# Editing a nanobody against Arabidopsis PURU1

The site on PURU1, mitochondrial formyltetrahydrofolate deformylase 1 of Arabidopsis thaliana, posed a problem of mixed chemistry. Nonpolar side chains lay among charged residues and exposed backbone, so a binder had to bury oily surface without stranding polar groups. Every structure and binding effect below was computed, making each a plausible estimate and none a measurement.

Target sequence: GESLDSSVSPVLIPGVHVFHCQDAVGIVAKLSDCIAAKGGNILGYDVFVPENNNVFYSRSEFIFDPVKWPRSQVDEDFQTIAQRYGALNSVVRVPSIDPKYKIALLLSKQDHCLVEMLHKWQDGKLPVDITCVISNHERASNTHVMRFLERHGIPYHYVSTTKENKREDDILELVKDTDFLVLARYMQILSGNFLKGYGKDVINIHHGLLPSFKGGYPAKQAFDAGVKLIGATSHFVTEELDSGPIIEQMVESVSHRDNLRSFVQKSEDLEKKCLTRAIKSYCELRVLPYGTNKTVVF

Starting nanobody: EVQLVESGGGLVQPGGSLRLSCAASGFTFSDHAMAWYRQAPGKGRELVAGITESGWTSYAKSVKGRFTISRDNAKNTLYLQMNSLRPEDTAVYYCAKTGRRWGPFYHFDYWGQGTLVTVSS

A model of the two together, with the target as the first chain:
């Protein structure tokens, strides 16, 4: 009755579906009909069909009543459509039900990216569980960042490394229970053996607007070179240095009126924002592999 | 170090059958999704069939019901049984494996050299 309806208000929750298949007529109609038939409401829909590859990518955001359309039925219904189009790649996330991604953060001396991520995480703006922070630099327990980590129960692991001993087996053990890694200015190159042993995504922040110089390129070098544009690039890590698929890039103009301090500040601001946005996009299923070394970022 | 070696292609009449094999080495076969792609002259590569590490399969519409993908993890071998072949199935067939996932999707990033299948009367 009406009183039962008013006492049992529907709780509408968000869902995200990403889909990739060979292009065909009617895919969007079929996907949208699936959501509508279950009483869901689409709030956003993105499609990409490259001209030369005969493939289709989409990302939909919708709200739905999980009593009316249970989580497992959502999977089954989208799987039926995946079967219709011969697709292996159909993924649903429902953030309020599905576990958050578990991540570890790796850094060296500089912590501007770590601090930004911790603040966004505390504010509920970064949908992850941070399992630990790992660094090859020791930090005093009375610093602001260390007190933050202790207050929130996030372990900090000091792993002393050298060029001859990267201690990658120790790092692998610490991160085995994570969904992906974030290099928040970790300045030691991860080996191919590490990447193979970890077997999951690793996301890095690079100081620079790739494909410029690979490796380290500190703000002082950009300042001395007289550049007019600085940038930051967040990308997936592969065995080839600074060559993995790009997730996010940010740029800012600079001029002769910027001193070294201004260059450093602008560079750090770009890096922290770029990395944070890349991680959020990844967790929201906005970052999809495309071609040999590219991404679709919805 | 990673090797995918296809075999079993050849000339066959319409309505006939072929079985393609892909011998895999240099990686832990059972941990990877595998697929068959094909490329006809003047066309792009297209997915024919895929099989996940757990054995779940999918097929292009044009081959569903006629082709069967399978895997033998003990022999590190991927198969494609092709029945009721048609001239439009003429193509080079490639075995493919996933690498590291970049995001939520299977991404096929390593390919064999291919085996030619010709269907003509």
């Amino acid at each position: 009755g009406e009183s039962l309806d008013s006492s049992v208000s529907p709780v509408l929750i968000p869902g995200v579906h990403v889909f990739h298949c060979q292009d065909a007529v009617g895919i969007v109609a079929k996907l949208s009909d699936c959501i509508a038939a279950k009483g869901g409401n689409i709030l956003g829909y993105d499609v990409f069909v490259p001209e030369n590859n005969n493939v289709f990518y989409s990302r939909s955001e919708f709200i739905f009543d999980p009593v009316k359309w249970p989580r497992s039925q959502v999977d089954e219904d989208f799987q039926t459509i995946a079967q219709r189009y011969g697709a292996l790649n159909s993924v649903v996330r429902v953030p309020s039900i599905d576990p958050k991604y578990k991540i570890a953060l790796l850094l060296s001396k500089q912590d501007h990216c770590l601090v930004e991520m911790l603040h966004k995480w505390q504010d509920g703006k970064l949908p992850v569980d941070i399992t630990c922070v790992i660094s090859n630099h020791e930090r005093a327990s009375n610093t602001h960042v260390m007190r933050f980590l202790e207050r929130h129960g996030i372990p900090y692991h000091y792993v002393s490394t050298t060029k001859e001993n990267k201690r990658e087996d120790d790092i692998l053990e610490l991160v085995k229970d994570t969904d992906f890694l974030v290099l928040a200015r970790y300045m030691q190159i991860l080996s191919g053996n590490f990447l193979k042993g970890y077997g999951k995504d690793v996301i890095n922040i690079h100081h620079g607007l790739l494909p410029s110089f690979k490796g380290g390129y500190p703000a002082k070098q950009a300042f001395d070179a007289g550049v007019k544009l600085i940038g930051a690039t967040s990308h997936f890590v592969t065995e080839e240095l600074d060559s993995g698929p790009i997730i996010e890039q940010m740029v800012e103009s600079v001029s002769h009126r910027d001193n070294l301090r201004s260059f450093v500040q602008k560079s750090e601001d770009l890096e922290k924002k770029c990395l944070t946005r890349a991680i959020k996009s990844y967790c929201e299923l906005r970052v999809l592999p495309y071609g040999t070394n590219k991404t679709v970022v919805f | 170090e990673v090797q995918l070696v296809e075999s079993g292609g050849g000339l066959v009449q319409p309505g006939g059958s072929l079985r393609l094999s892909c011998a895999a080495s240099g990686f832990t076969f059972s941990d990877h999704a595998m697929a068959w792609y094909r490329q006809a002259p003047g066309k792009g590569r297209e997915l024919v069939a895929g099989i996940t590490e757990s054995g779940w399969t999918s097929y292009a519409k044009s081959v569903k019901g006629r082709f069967t993908i399978s895997r033998d993890n003990a022999k590190n071998t991927l198969y494609l049984q092709m029945n009721s072949l048609r001239p439009e199935d003429t193509a080079v067939y490639y075995c493919a494996k996933t690498g590291r996932r970049w995001g939520p999707f299977y991404h096929f990033d390593y390919w064999g050299q291919g085996t030619l299948v010709t269907v003509s009367s």

Numbering runs sequentially along each chain, without an antibody scheme. Each round edited the working design, meaning the best nanobody so far.

## Round 1: S58L, P104L

Binder Ser58 in CDR2 rested against target Gly86 and Leu88, and Pro104 in CDR3 against target Val91, Leu285 and Leu288. With both changed to leucine, the binder's predicted hold was weaker, and the edits were dropped.

The binder shifted, Leu104 met target Tyr101, Tyr282 and Leu285, and CDR3 lost target Asp201, Phe236 and Pro245. Proline's rigid ring may have shaped the loop, although S58L could also have contributed.

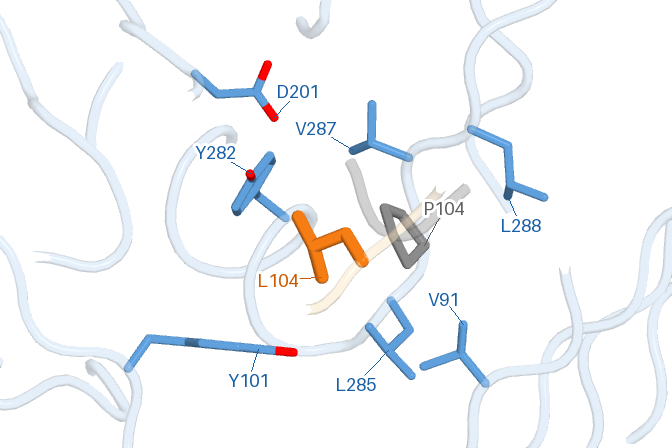
P104L near target Val91, Tyr282, Leu285 and Leu288, with the old side chain gray, the new one orange and target residues blue. These views use one predicted model apiece and draw its polar contacts as dashes; the discussion ignores those that don't recur across predictions.

## Round 2: K97A, R101T, H107R

In CDR3, Lys97 had no lasting target contact, Arg101 grazed target Asp201, and His107 leaned on target Pro289. Where these edits were made, modelled affinity slipped, so the starting design stayed.

Binder Arg107 exchanged the proline contact for hydrogen bonds to the backbone of target Gly291 and Thr292. The contacts did not explain the decline.

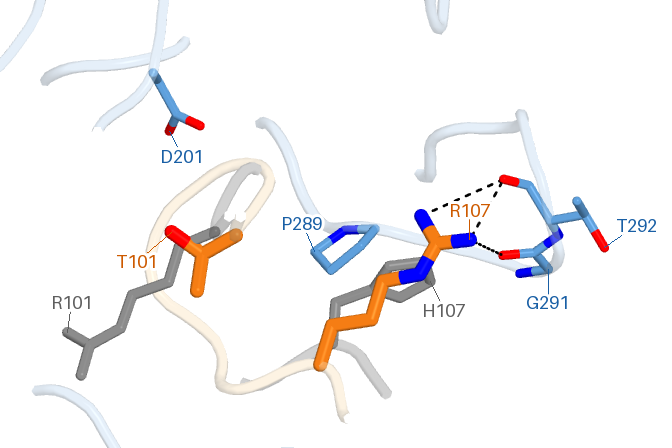
H107R and R101T with target Asp201, Pro289, Gly291 and Thr292.

## Round 3: K61E

Framework Lys61 did not consistently reach the target. Taken on its own, K61E appeared binding-neutral in the prediction and was set aside.

Glu61 only brushed target Arg84, probably too loosely for the opposite charges to matter.

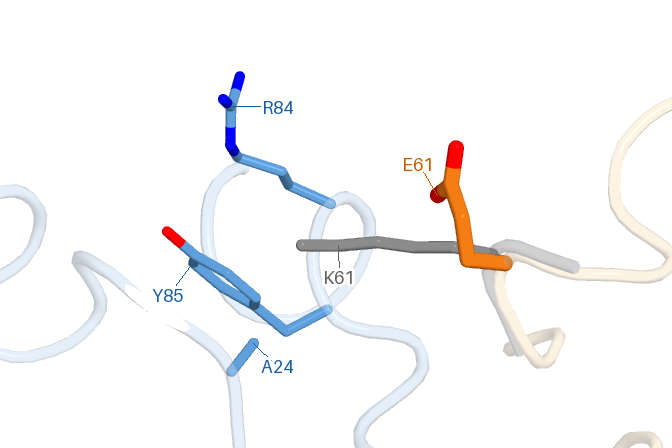
K61E with target Ala24, Arg84 and Tyr85.

## Round 4: G50A, K61D, W102Y

Binder Gly50 in CDR2 skimmed target Leu88, Lys61 was unengaged, and Trp102 in CDR3 covered target Phe236, Pro245 and Pro289. As far as predicted binding went, the edits were neutral, and none was kept.

Ala50 settled against target Leu88. Tyr102 contacted target Phe236, Thr238 and Pro245, with a backbone hydrogen bond to Asp201, suggesting that a smaller ring could serve here.

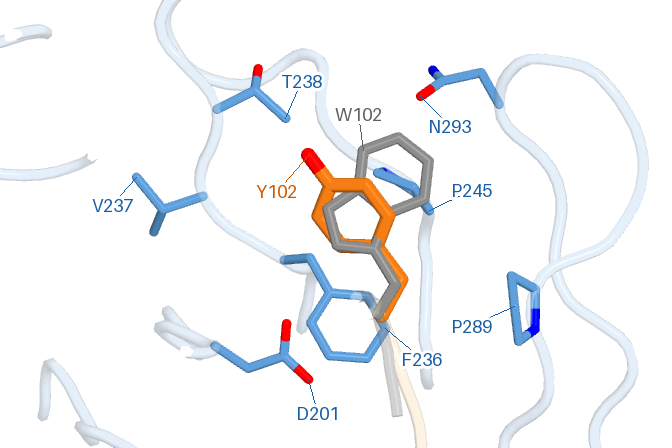
W102Y with target Asp201, Phe236, Thr238 and Pro245.

## Round 5: F105Y

Phe105 in CDR3 sat in a largely nonpolar pocket of target strand residues: Val18, Phe19, His20, Asn89, Val91, Leu288 and Pro289. Tighter binding was computed for F105Y, which entered the working design.

Tyr105 retained only target Val18, Val91, Leu288 and Pro289. An aromatic ring suits such neighbors, but no hydrogen bond from the added hydroxyl appeared, leaving the gain unexplained.

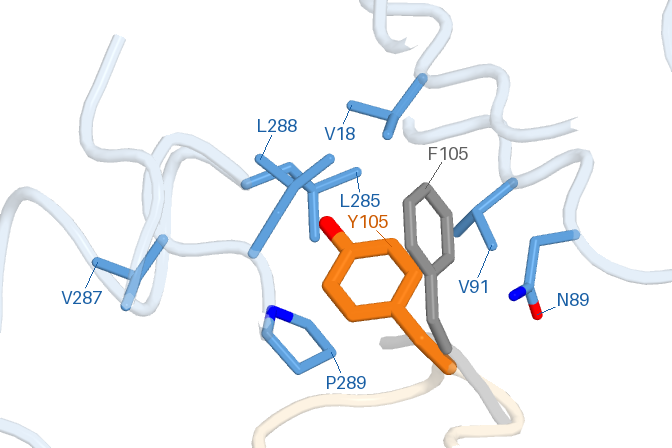
F105Y among target Val18, Val91, Leu288 and Pro289.

## Round 6: W102Y

Binder Trp102 still lay across target Phe236, Pro245 and Pro289. Predicted affinity came back essentially flat for W102Y, so tryptophan stayed.

Tyrosine touched the same residues, implying that tryptophan's extra surface added little.

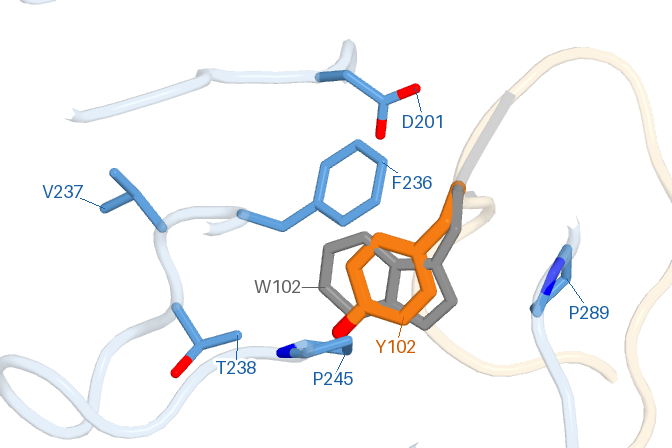
W102Y with target Phe236, Pro245 and Pro289.

## Round 7: G50E, Y59K, R100A, Y105W, Y106I

In CDR2, Gly50 and Tyr59 grazed target Leu88 and Gly86, respectively. In CDR3, Arg100 hydrogen-bonded to the backbone of target Lys200 and Val237, Tyr105 occupied the pocket, and Tyr106 made a backbone hydrogen bond to target Asn89. In this variant the predicted hold was far weaker, and it was discarded.

No reliable pose emerged. Crowding of the pocket or a charge beside target Leu88 could have been responsible, but neither was isolated.

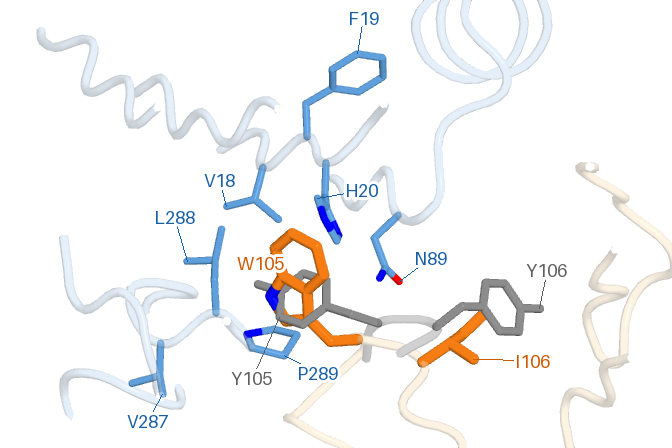
Y105W and Y106I with target Val18, His20, Asn89 and Leu288.

## Round 8: W56Y, K97A, W102Y, Y105F, H107R

Trp56 in CDR2 contacted target Gln79, Gln83, Ala87 and Leu88. Binder Lys97 remained unengaged, Trp102 and Tyr105 held their nonpolar sites, and His107 touched target Pro289 and hydrogen-bonded to the Gly291 backbone. Where these edits were made together, predicted affinity climbed, and all were carried forward.

Tyr56 hydrogen-bonded to target Gln79 and the Ala87 backbone, Tyr102 added a backbone bond to target Asp201, and Arg107 bonded to the backbone of target Thr292. Phe105 recovered its broader pocket contacts. Better polar pairing may have helped, but no single edit could be credited, particularly as tyrosine had outperformed phenylalanine at 105 when compared alone.

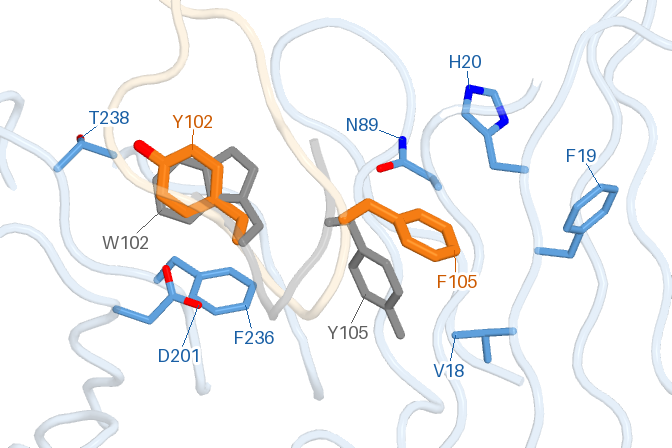
Y105F and W102Y with target Val18, His20, Asp201 and Phe236.

## Round 9: S58W, R100V, Y102M, R107Y

Binder Ser58 hydrogen-bonded to the backbone of target Gly86 and Ala87. Arg100 touched target Leu195, Tyr102 covered the target's Phe236 patch, and Arg107 bonded to target Thr292. Taken together, the edits appeared to disfavor modelled binding strongly and were rejected.

The binder moved, and its Tyr56 lost packing against target Gln79, Gln83 and Leu88, although Met102 stayed on the patch. Trp58 lacked serine's hydrogen bonds, and its bulk may have displaced CDR2. The pose had also shifted in the variant carrying Leu58.

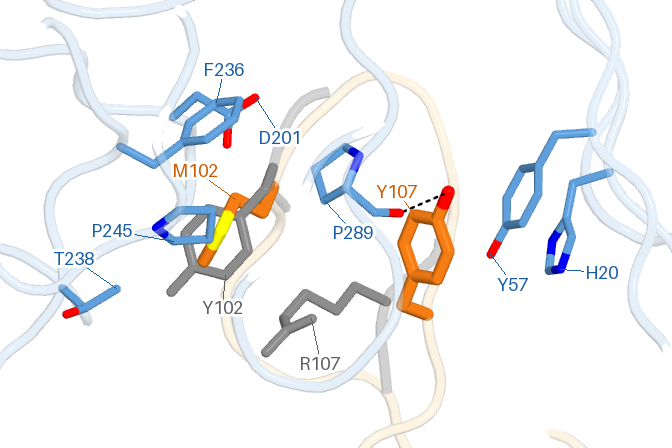
Y102M and R107Y with target Tyr57, Phe236, Pro245 and Pro289.

## Round 10: Y56W, R100W

Binder Tyr56 hydrogen-bonded to target Gln79 and Ala87, while Arg100 rested on target Leu195. For predicted binding, the pair of tryptophans was detrimental and was not adopted.

Trp100 kept the leucine contact, and Trp56 lay against target Gln79, Ala82, Gln83 and Leu88 without tyrosine's hydrogen bonds. Losing those bonds or arginine's charge could have accounted for the decline.

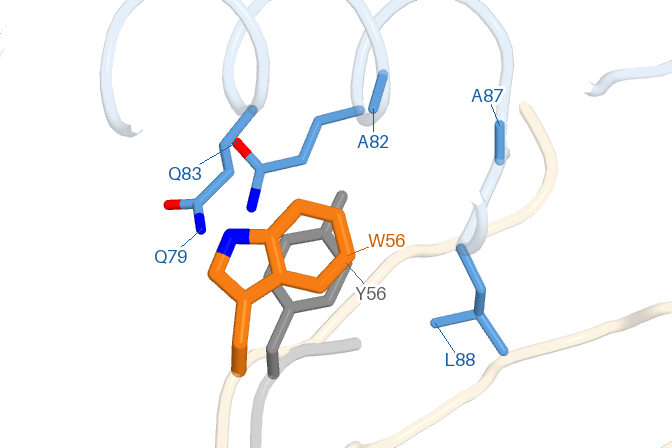
Y56W with target Gln79, Ala82, Gln83, Ala87 and Leu88.

## Round 11: T57H, Y59L, R101Y, Y102F, F105N

Binder Thr57, Tyr59 and Arg101 lightly touched target Gln83, Gly86 and Asp201, respectively. Tyr102 covered its patch and Phe105 filled the pocket. Far weaker binding was computed for this set, leaving the working design unchanged.

The binder could not be placed with confidence. Small, polar asparagine in a nonpolar pocket was a likely cause, though the accompanying edits could not be excluded.

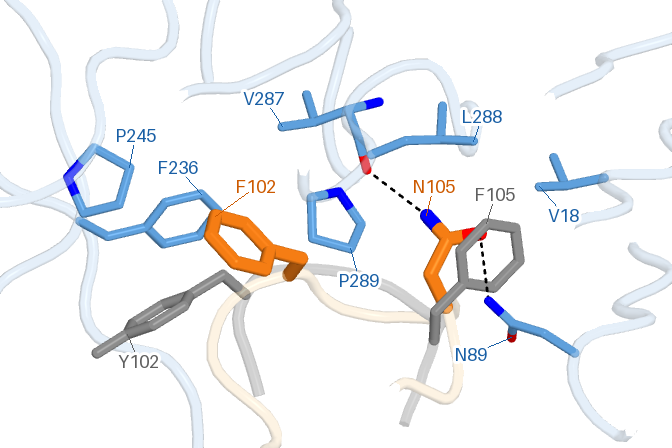
Y102F and F105N with target Val18, Phe236, Pro245 and Leu288.

## Round 12: S54K, Y56W, T57K, K61E, D109E

Ser54 in CDR2, framework Lys61 and Asp109 in CDR3 had no persistent target contacts. Binder Tyr56 bonded to target Gln79 and Ala87, and Thr57 grazed target Gln83. Predicted affinity came back higher, and this variant became the working design.

Trp56 retained only target Gln79, while Lys54, Lys57 and Glu61 made little or no contact. Glu109 approached target Glu239, a potentially repulsive pairing. However, binder Arg100 now formed a salt bridge with Glu239, and Arg101 gained a backbone hydrogen bond to target Asp201, so the benefit may have been indirect.

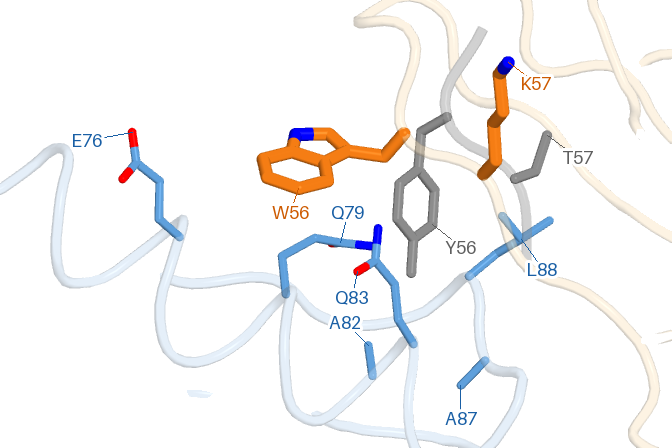
Y56W and T57K with target Glu76, Gln79, Gln83 and Leu88.

## Round 13: R100K, F105T

Binder Arg100 paired with target Glu239 and lay along Gly199 and Lys200, while Phe105 filled the pocket. In the R100K, F105T variant, the expected hold was far weaker, and both edits were dropped.

No dependable pose was found. Since lysine preserved the positive charge, losing the aromatic ring seemed the likelier cause.

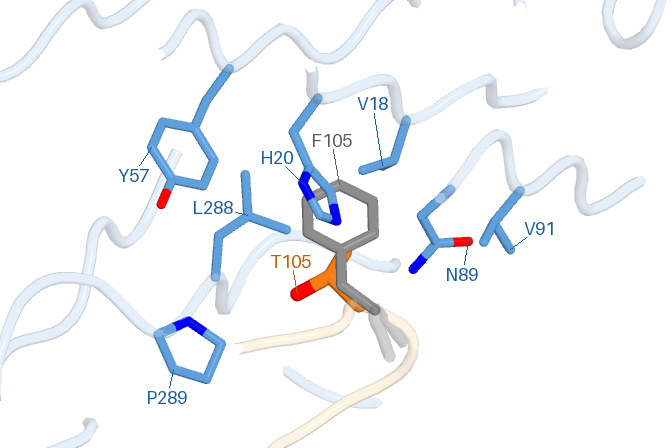
F105T among target Val18, His20, Val91 and Leu288.

## Round 14: T52S, K57T

In CDR2, Thr52 skimmed target Leu88 and Lys57 skimmed target Gln83. Where both edits were made, predicted affinity slipped slightly, so neither was kept.

Thr57 gained a backbone hydrogen bond to target Gln83, but Ser52 made no lasting contact and binder Phe105 lost target Val91. Looser packing may have outweighed the new bond.

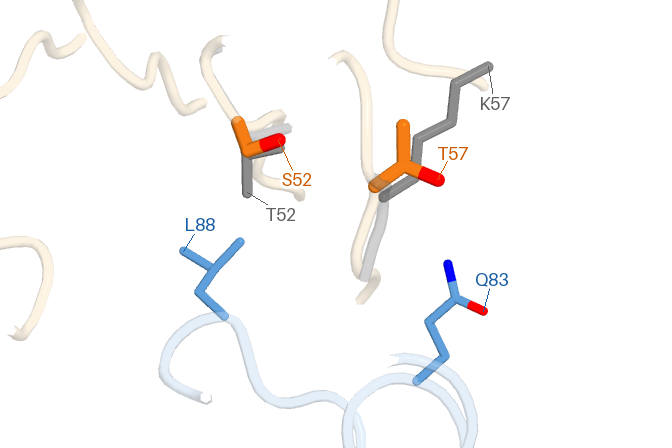
K57T and T52S with target Gln83 and Leu88.

## The resulting design

The round 12 design was best overall, with far better predicted binding than the start. It carried S54K, T57K, K61E, K97A, W102Y, H107R and D109E, while positions 56 and 105 had returned to their original residues.

Final sequence: EVQLVESGGGLVQPGGSLRLSCAASGFTFSDHAMAWYRQAPGKGRELVAGITEKGWKSYAESVKGRFTISRDNAKNTLYLQMNSLRPEDTAVYYCAATGRRYGPFYRFEYWGQGTLVTVSS

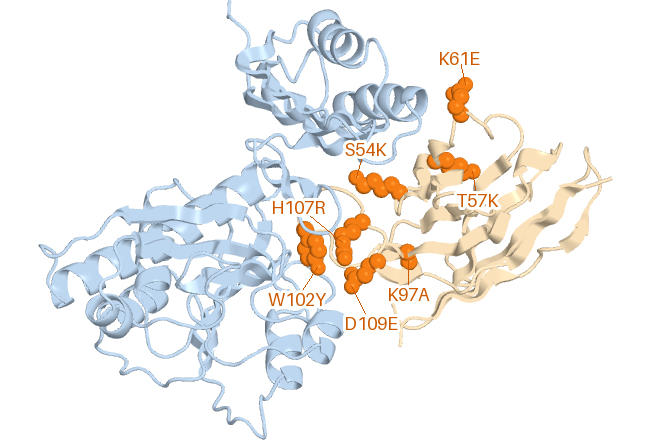
The final complex, with the target pale blue, the binder pale orange and side chains differing from the start as orange spheres.

## What this target wanted

The predictions favored phenylalanine or tyrosine at binder position 105, against target Val18, Val91, Leu288 and Pro289, with tyrosine ahead in the only direct comparison. Tryptophan or tyrosine at 102 served about equally over target Phe236 and Pro245. Every working design kept Pro104, Arg100 and small, polar Ser58, along with an aromatic residue at 56 beside target Gln79. CDR3 backbone hydrogen bonds to target Asn89 and Asp201 supplied polar pairing around the nonpolar contacts.

The predictions disfavored variants with small polar residues or tryptophan at 105, bulk at 58, leucine at 104, or a replacement for Arg100. Each warning came from combined edits, so the blame on any one position remained an inference.